# Redesigning a two-helix contact on a response regulator receiver domain

The target is a response regulator receiver domain-containing protein from Alkalimonas, and the binder is a 65-residue minibinder. The sequence shown may be one domain of the full protein.

Target sequence: MTTARVLLLDDDSYMLNAYQRMLRAAPYPCHFEQSCSQARQFLAEHPTELLLIDYLMPEQNGLDFCKGQSAWAMATRCYLLSGMETTSEMQQAVTQGLIQGILTKPITKAELLAFLHQQLS

Starting binder: NRRKLTRKEREELFQEMLVLIKIALKRKISKEGIEELLKSYFDADDLDEDEKEVIKEVVDYVNNQ

Modelled complex:
Amino acid sequence: MTTARVLLLDDDSYMLNAYQRMLRAAPYPCHFEQSCSQARQFLAEHPTELLLIDYLMPEQNGLDFCKGQSAWAMATRCYLLSGMETTSEMQQAVTQGLIQGILTKPITKAELLAFLHQQLS
Amino acid sequence: NRRKLTRKEREELFQEMLVLIKIALKRKISKEGIEELLKSYFDADDLDEDEKEVIKEVVDYVNNQ
């Protein structure tokens, strides 16, 4: 069983590198993926408490990823990371419980650690 | 402890900071204080002098765009 409590999914390798830098001393195990297919495989094989997922990805946006993942609905709380203004579709997904919320990109190290602490403590 | 960045590490850090700044600029965050913005994203305590120099390079790049 993996020790990851958080999965961060973003297709931009530099964004993932920034997250890894921010979280290198985090007290929680974090896993990072660049592709939707690898993230789906990870979630199917490993219980995961939090999915933080980039909204704008080329093959499938993060909201559609969350809507399509029945396995994560049992245990995984999803948050979108969005660099754009919240759309009505995103807000409806929060209201419907398909995602738990939306985090604004860019996010600072302090903001990210505070969020994780709130969600995992 | 000071750690010297390799050329590859400097280039990667430059690109990491650019990604964050491009997102910030698209959200209409002003260009004033870009250096302070980058420091808040990474927490200055995590950056050594080599890494802080990369911040200055990014600031110069963005200001000349």

The structures and binding effects here are all computed estimates, and only experiments could confirm them.

The site on the target combines a helix carrying Tyr14, Met15, Asn17, Ala18, Tyr19, Arg21 and Met22 with nearby loops holding Asp12, Arg24, Gly83 and the stretch from Lys105 to Thr108. Thr104 and Lys109 complete it. It is a mix of greasy patches and positive charge. The binder covers it mainly with helix 1 and helix 2, while Glu51 on helix 3 reaches Arg21. Each round below is compared with the current lead, which at first is the starting binder.

## Helix 1, from Tyr14 to the Gly83 loop

Evaluated E12I. This binder is predicted to bind about as strongly as the current lead, which stays as it was. Glu12 sits on helix 1 and only grazes the target's Tyr14. Ile12 packs against that ring properly, but the extra contact brings no clear predicted gain. One possible reading is that this spot lies at the edge of the interface, where a little more greasy surface counts for little.

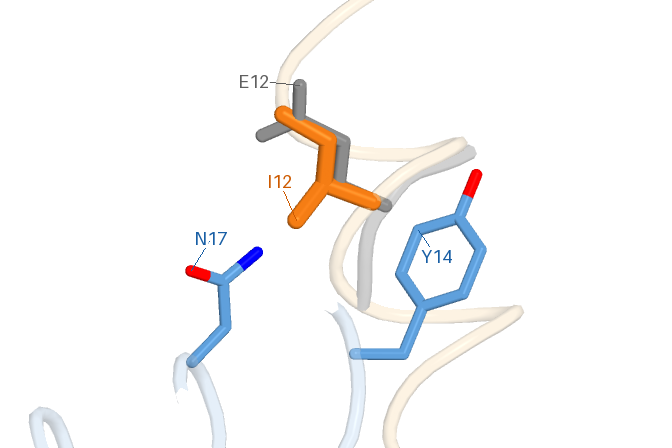
Close-up of E12I beside the target's Tyr14 and Asn17, with the old side chain in gray, the new one in orange and the target's residues in blue. These views use one predicted model apiece and draw its polar contacts as dashes; only those that persist from model to model count as bonds in the text.

The variant combining E16D, V19I and R27M is predicted to lose a great deal of affinity for the target, so the lead is kept. All three positions are on helix 1. In the lead, Glu16 packs on Tyr14, Asn17 and Ala18 and forms a salt bridge with Arg21. Val19 packs on Asp12, Tyr14 and Met15, and the Arg27 side chain hydrogen-bonds to the backbone of Gly83 and Met84. The model finds no reliable placement for the variant, so its new contacts can't be read. Losing the positive charge of Arg27 may contribute, but the three replacements can't be separated here.

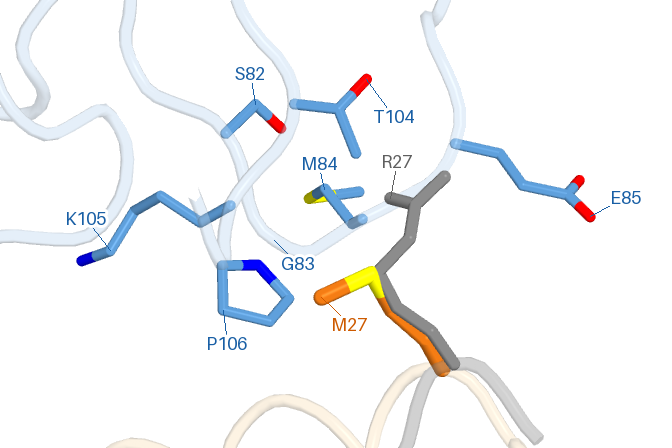
Close-up of R27M, laid onto the earlier design's pose, near the target's Gly83, Met84, Thr104 and Lys105.

In our computational screen, R27P is predicted to weaken binding by a large margin, and the lead doesn't change. This replacement tests position 27 alone. Arg27 packs on Gly83 and Thr104 as well as making its hydrogen bonds to the loop backbone. With Pro27, the model no longer places the binder with any certainty. Proline is a poor fit inside a helix, so the damage probably involves helix 1 itself as well as the lost arginine side chain.

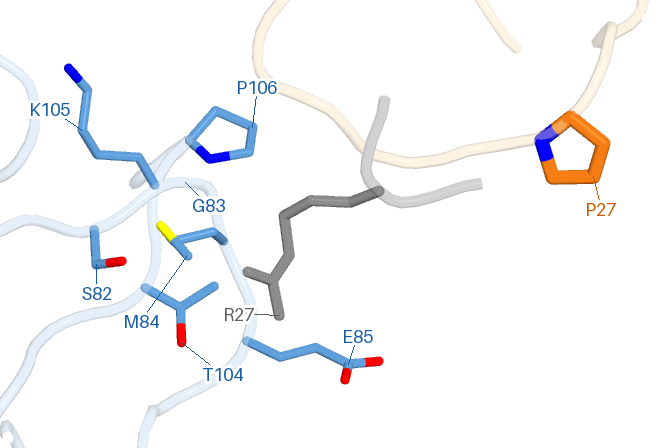
Close-up of R27P, laid onto the earlier design's pose, near the target's Gly83, Met84, Thr104 and Lys105.

V19I, I23K and F42M together are likely, relative to the current lead, to be strongly detrimental to binding the target. The lead carries on unchanged. Val19 has the contacts described above, Ile23 on helix 1 packs on Lys105 and Pro106, and Phe42 on helix 2 packs on Arg21. The variant gives no dependable bound arrangement to compare. A lysine at 23 would bring positive charge towards the target's Lys105, which is a plausible problem, though the other two replacements may share the blame.

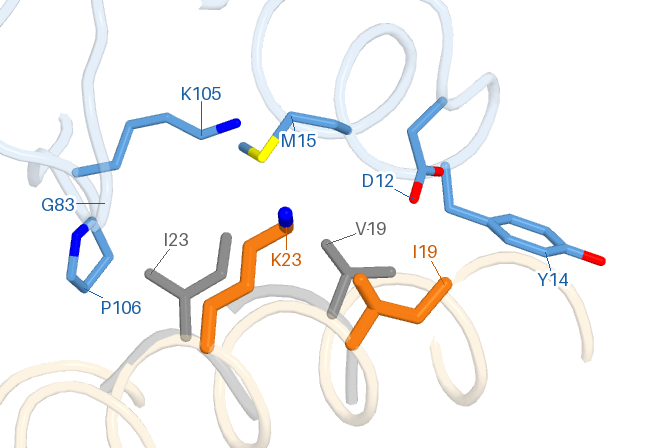
Close-up of V19I and I23K, laid onto the earlier design's pose, near the target's Tyr14, Met15, Lys105 and Pro106.

## Helix 2 over Ala18 and Arg21, with Glu16 alongside

Summary for Y41F: a large predicted improvement. It becomes the current lead. Tyr41, on helix 2, packs on Pro106 and Thr108 and pairs backbone to backbone with Lys109. Phe41 packs on Ala18 and Arg21 instead, and the binder's Asp43 picks up a salt bridge with Lys109. The replacement removes only a hydroxyl, so the likely benefit is a less polar ring that settles more easily against the target helix.

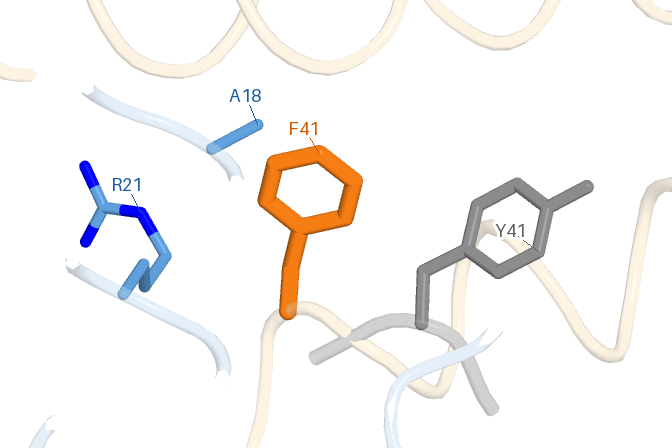
Close-up of Y41F, with the old binder laid onto the new pose, near the target's Ala18 and Arg21.

Adding E16D to the binder should make binding much weaker, by prediction, so the lead with Phe41 stays. Glu16 still packs on Tyr14, Asn17 and Ala18 and still bridges to Arg21. Aspartate keeps the negative charge but is one carbon shorter, and the model loses its firm placement of the binder. Since this is the only replacement, reach appears to matter at position 16 as well as charge.

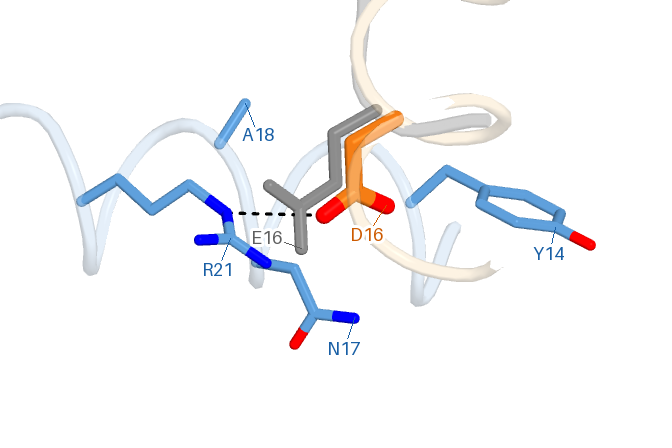
Close-up of E16D near the target's Tyr14, Asn17, Ala18 and Arg21.

Evaluated F41E. This binder is predicted to bind far more weakly than the current lead, which is retained. Phe41 packs on Ala18 and Arg21. Glu41 could in principle attract Arg21, yet no trustworthy bound pose comes out. The inference is that this position needs a greasy ring more than it needs a charge.

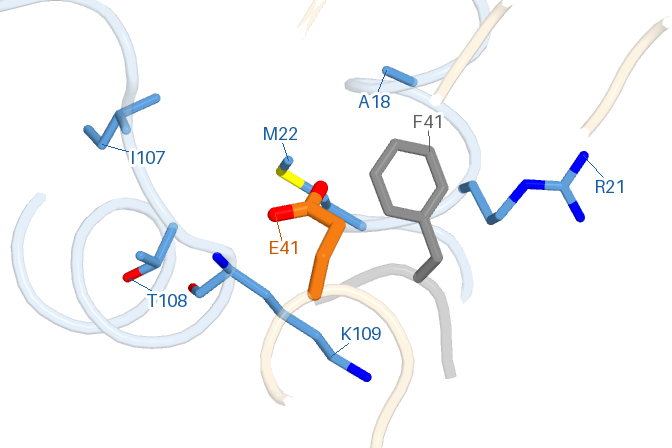
Close-up of F41E, laid onto the earlier design's pose, near the target's Ala18, Arg21, Met22 and Ile107.

The S40Y variant is predicted to lose affinity for the target, and the lead remains in place. Ser40, on helix 2, packs on Met22, Thr108 and Lys109, and its side chain hydrogen-bonds to the backbone of Lys109. Tyr40 makes only loose contact with Thr108 and Lys109. Its neighbour Phe41 gains Pro106, Ile107 and Thr108, while Ile29 and Leu37 both let go of Pro106. The much larger side chain probably disturbs a place that suits a small polar one, and the new contacts around Phe41 don't make up for it.

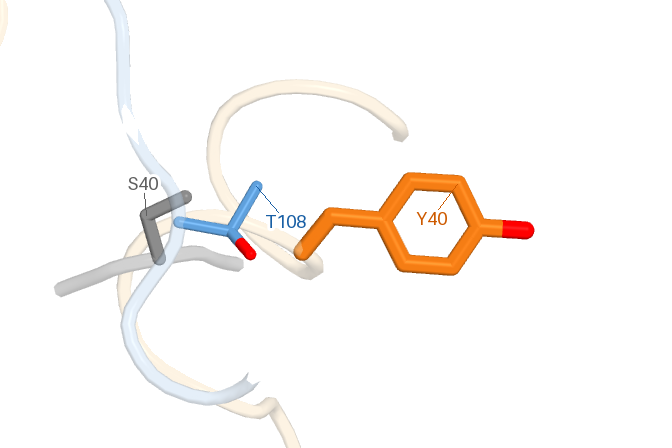
Close-up of S40Y, with the old binder laid onto the new pose, near the target's Thr108.

In our computational screen, E16Q is predicted to weaken binding, so the lead isn't replaced. Gln16 is nearly the same size as Glu16 and keeps the packing on Tyr14, Asn17 and Ala18. What disappears is the salt bridge with Arg21. That makes this a fairly clean test of charge, and it suggests that the negative charge facing Arg21 contributes to predicted affinity.

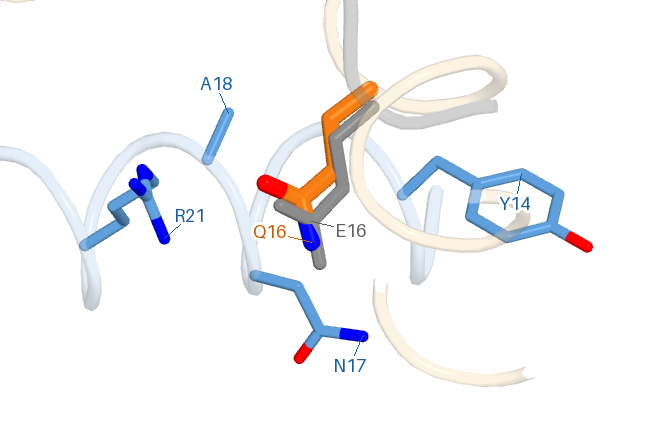
Close-up of E16Q near the target's Tyr14, Asn17, Ala18 and Arg21.

## The Tyr14 edge, the loop by Lys109 and the middle of helix 1

E12Q and D43G together are likely, relative to the current lead, to be beneficial for binding the target. The pair is carried forward. Gln12 packs on Tyr14, where Glu12 had only brushed it. Asp43, in the loop after helix 2, had salt bridges with Arg24 and Lys109, and Gly43 keeps just a faint contact with Lys109. Elsewhere, Leu20 gains Met22 and Phe41 gains Pro106 and Thr108, while Ile29 and Leu37 lose Pro106 and Ser40 loses Thr108. Losing two salt bridges doesn't look helpful in itself, so the contacts don't fully explain the gain, and neither replacement can claim it.

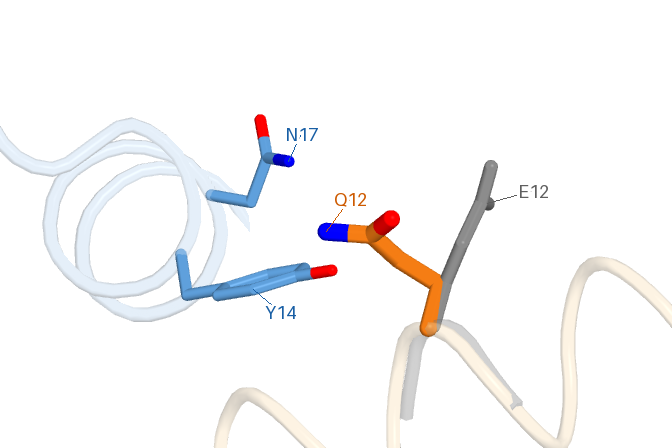
Close-up of E12Q near the target's Tyr14 and Asn17.

Summary for Q12E, E16D and F42Y: a large predicted setback, and the lead is untouched. Glu12 loses its steady hold on the target. Asp16 packs on Asn17 and hydrogen-bonds to it, but gives up Tyr14, Ala18 and the salt bridge with Arg21. Tyr42 keeps Ala18 and Arg21 and drops Met22. The binder's Glu51 does form a salt bridge with Arg21, and Arg2 now packs on Arg24. The shorter acid at 16 is a likely contributor, given how E16D fares alone, but this round doesn't isolate it.

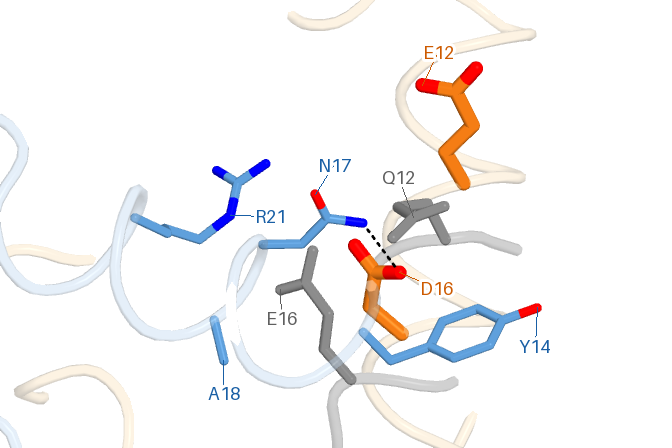
Close-up of Q12E and E16D near the target's Tyr14, Asn17, Ala18 and Arg21.

Adding L13F to the binder should make binding weaker, according to the model, and the lead holds. Leu13, on helix 1, packs on Arg21, and so does Phe13. Ala24 even gains contact with Pro106. The listed contacts don't account for the loss. The bulkier ring may simply fit less well.

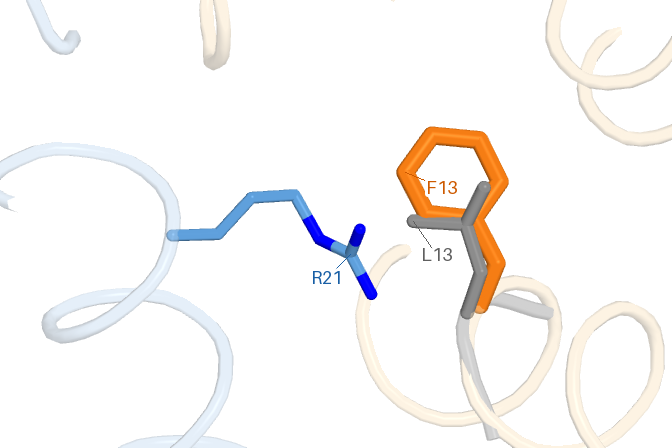
Close-up of L13F near the target's Arg21.

Evaluated L20F with A24K. This binder is predicted to bind far more weakly than the current lead, which is kept. Leu20 packs on Met15 and Met22 from the middle of helix 1, and Ala24 sits lightly by Pro106. The model can't settle on a position for the variant. A bigger ring at 20 and a long charged chain at 24 both seem ill suited to greasy surroundings, but the result doesn't show which does the harm.

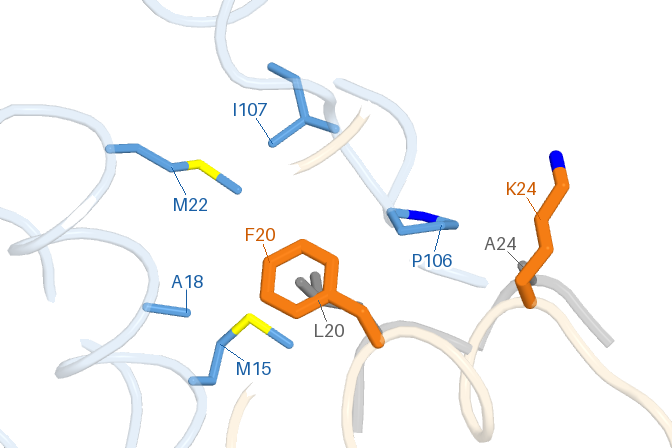
Close-up of L20F and A24K near the target's Met15, Met22, Pro106 and Ile107.

The Q12K variant is predicted to keep roughly the affinity of the current lead, and Gln12 stays. Lys12 trades the contact with Tyr14 for one with Asn17, and Ala24 gains Pro106. As with E12I, a quite different side chain here changes little, which fits a tolerant position at the rim.

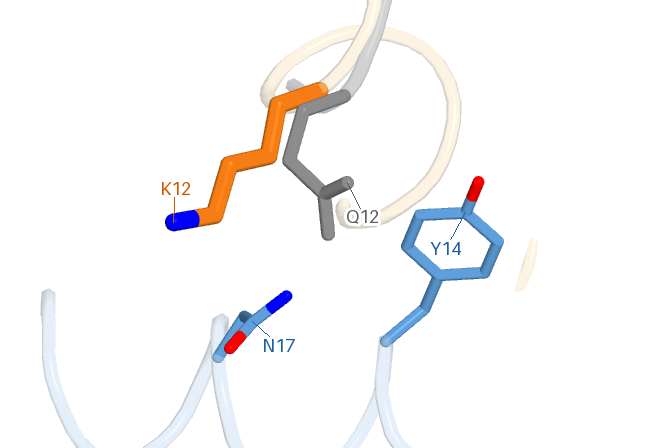
Close-up of Q12K near the target's Tyr14 and Asn17.

## Both helices around Arg21 and Pro106

In our computational screen, I23Q, K26A and F42Y together are predicted to strengthen binding, and all three join the lead. Gln23 keeps the packing on Lys105 and Pro106. Position 26 has no steady target contact before or after. Tyr42 holds Ala18 and Arg21 but releases Met22. Arg2 now packs on Arg24 and Glu51 forms a salt bridge with Arg21, while the Arg27 side chain loses its hydrogen bond to the Gly83 backbone. An uncharged polar side chain at 23 plausibly suits the neighbourhood of Lys105, but the gain belongs to the set.

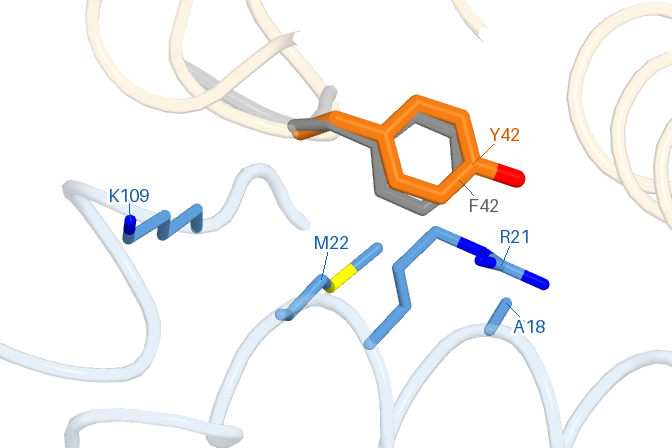
Close-up of F42Y near the target's Ala18, Arg21, Met22 and Lys109.

E16D is likely, relative to the current lead, to be strongly detrimental to binding the target, so Glu16 remains. This time the variant has readable contacts. Asp16 still packs on Tyr14 and Asn17 and adds a hydrogen bond to Asn17, but the salt bridge with Arg21 is gone. Gln12 loses Tyr14, Val19 loses Met15 and Leu20 loses Met22, while the Arg27 side chain gains a hydrogen bond to the Lys105 backbone. The shorter acid apparently can't serve Arg21 as glutamate does.

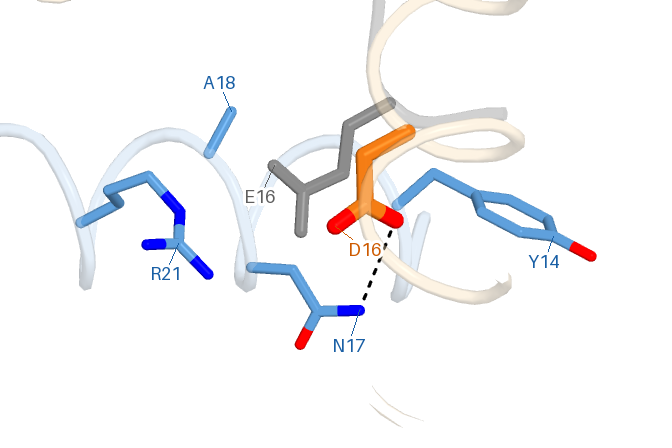
Close-up of E16D near the target's Tyr14, Asn17, Ala18 and Arg21.

Summary for L37F: a predicted improvement, and it is carried forward. Leu37, on helix 2, has no steady contact with the target in this lead, whereas Phe37 packs on Pro106. Phe41 leaves Pro106 and gains Ala18, Tyr19 and Met22. Leu20 loses Met22 and Arg27 loses Thr104. A larger greasy ring probably covers the proline better, leaving Phe41 to the target helix.

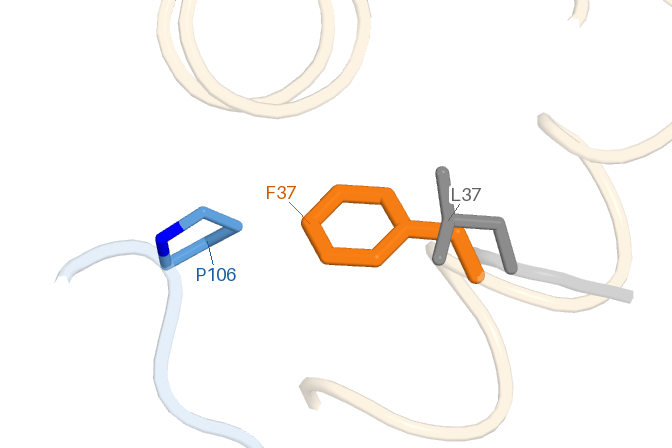
Close-up of L37F near the target's Pro106.

## The interface as a whole

The last lead is also the best design overall, and it is predicted to bind far more strongly than the starting binder. It carries E12Q, I23Q, K26A, L37F, Y41F, F42Y and D43G.

Final binder: NRRKLTRKEREQLFQEMLVLIKQALARKISKEGIEEFLKSFYGADDLDEDEKEVIKEVVDYVNNQ

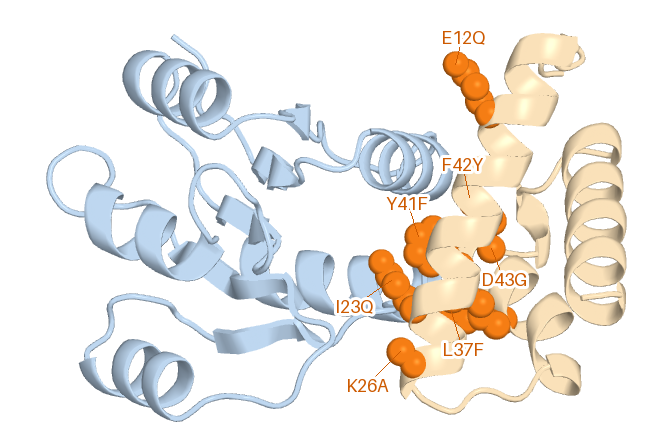
The whole final complex, with the target in pale blue, the binder in pale orange and the side chains that differ from the start as orange spheres.

## What this target wants from a binder

The predictions favor a long negative side chain facing Arg21. Glutamate at 16 is the clearest case, since both the shorter aspartate and the uncharged glutamine score as weaker when tried alone. They also favor a greasy aromatic ring at 41, against Ala18 and its neighbours, where phenylalanine is preferred to tyrosine and glutamate is strongly disfavored. Phenylalanine at 37 suits Pro106.

Some positions seem to want little added bulk. Serine at 40 is preferred to tyrosine, and leucine at 13 to phenylalanine. Position 12 is forgiving, so it is a poor place to look for large gains.

Other lessons are less certain. Proline at 27 is best avoided. Arginine works there, although its hydrogen bond to Gly83 is lost in a round that improves overall, so that bond may not be essential. Glutamine at 23 and tyrosine at 42 are acceptable in a successful combination, while lysine at 23, phenylalanine at 20 and lysine at 24 appear only in combinations that fail. Glycine at 43 arrives with another replacement, so its own effect remains open.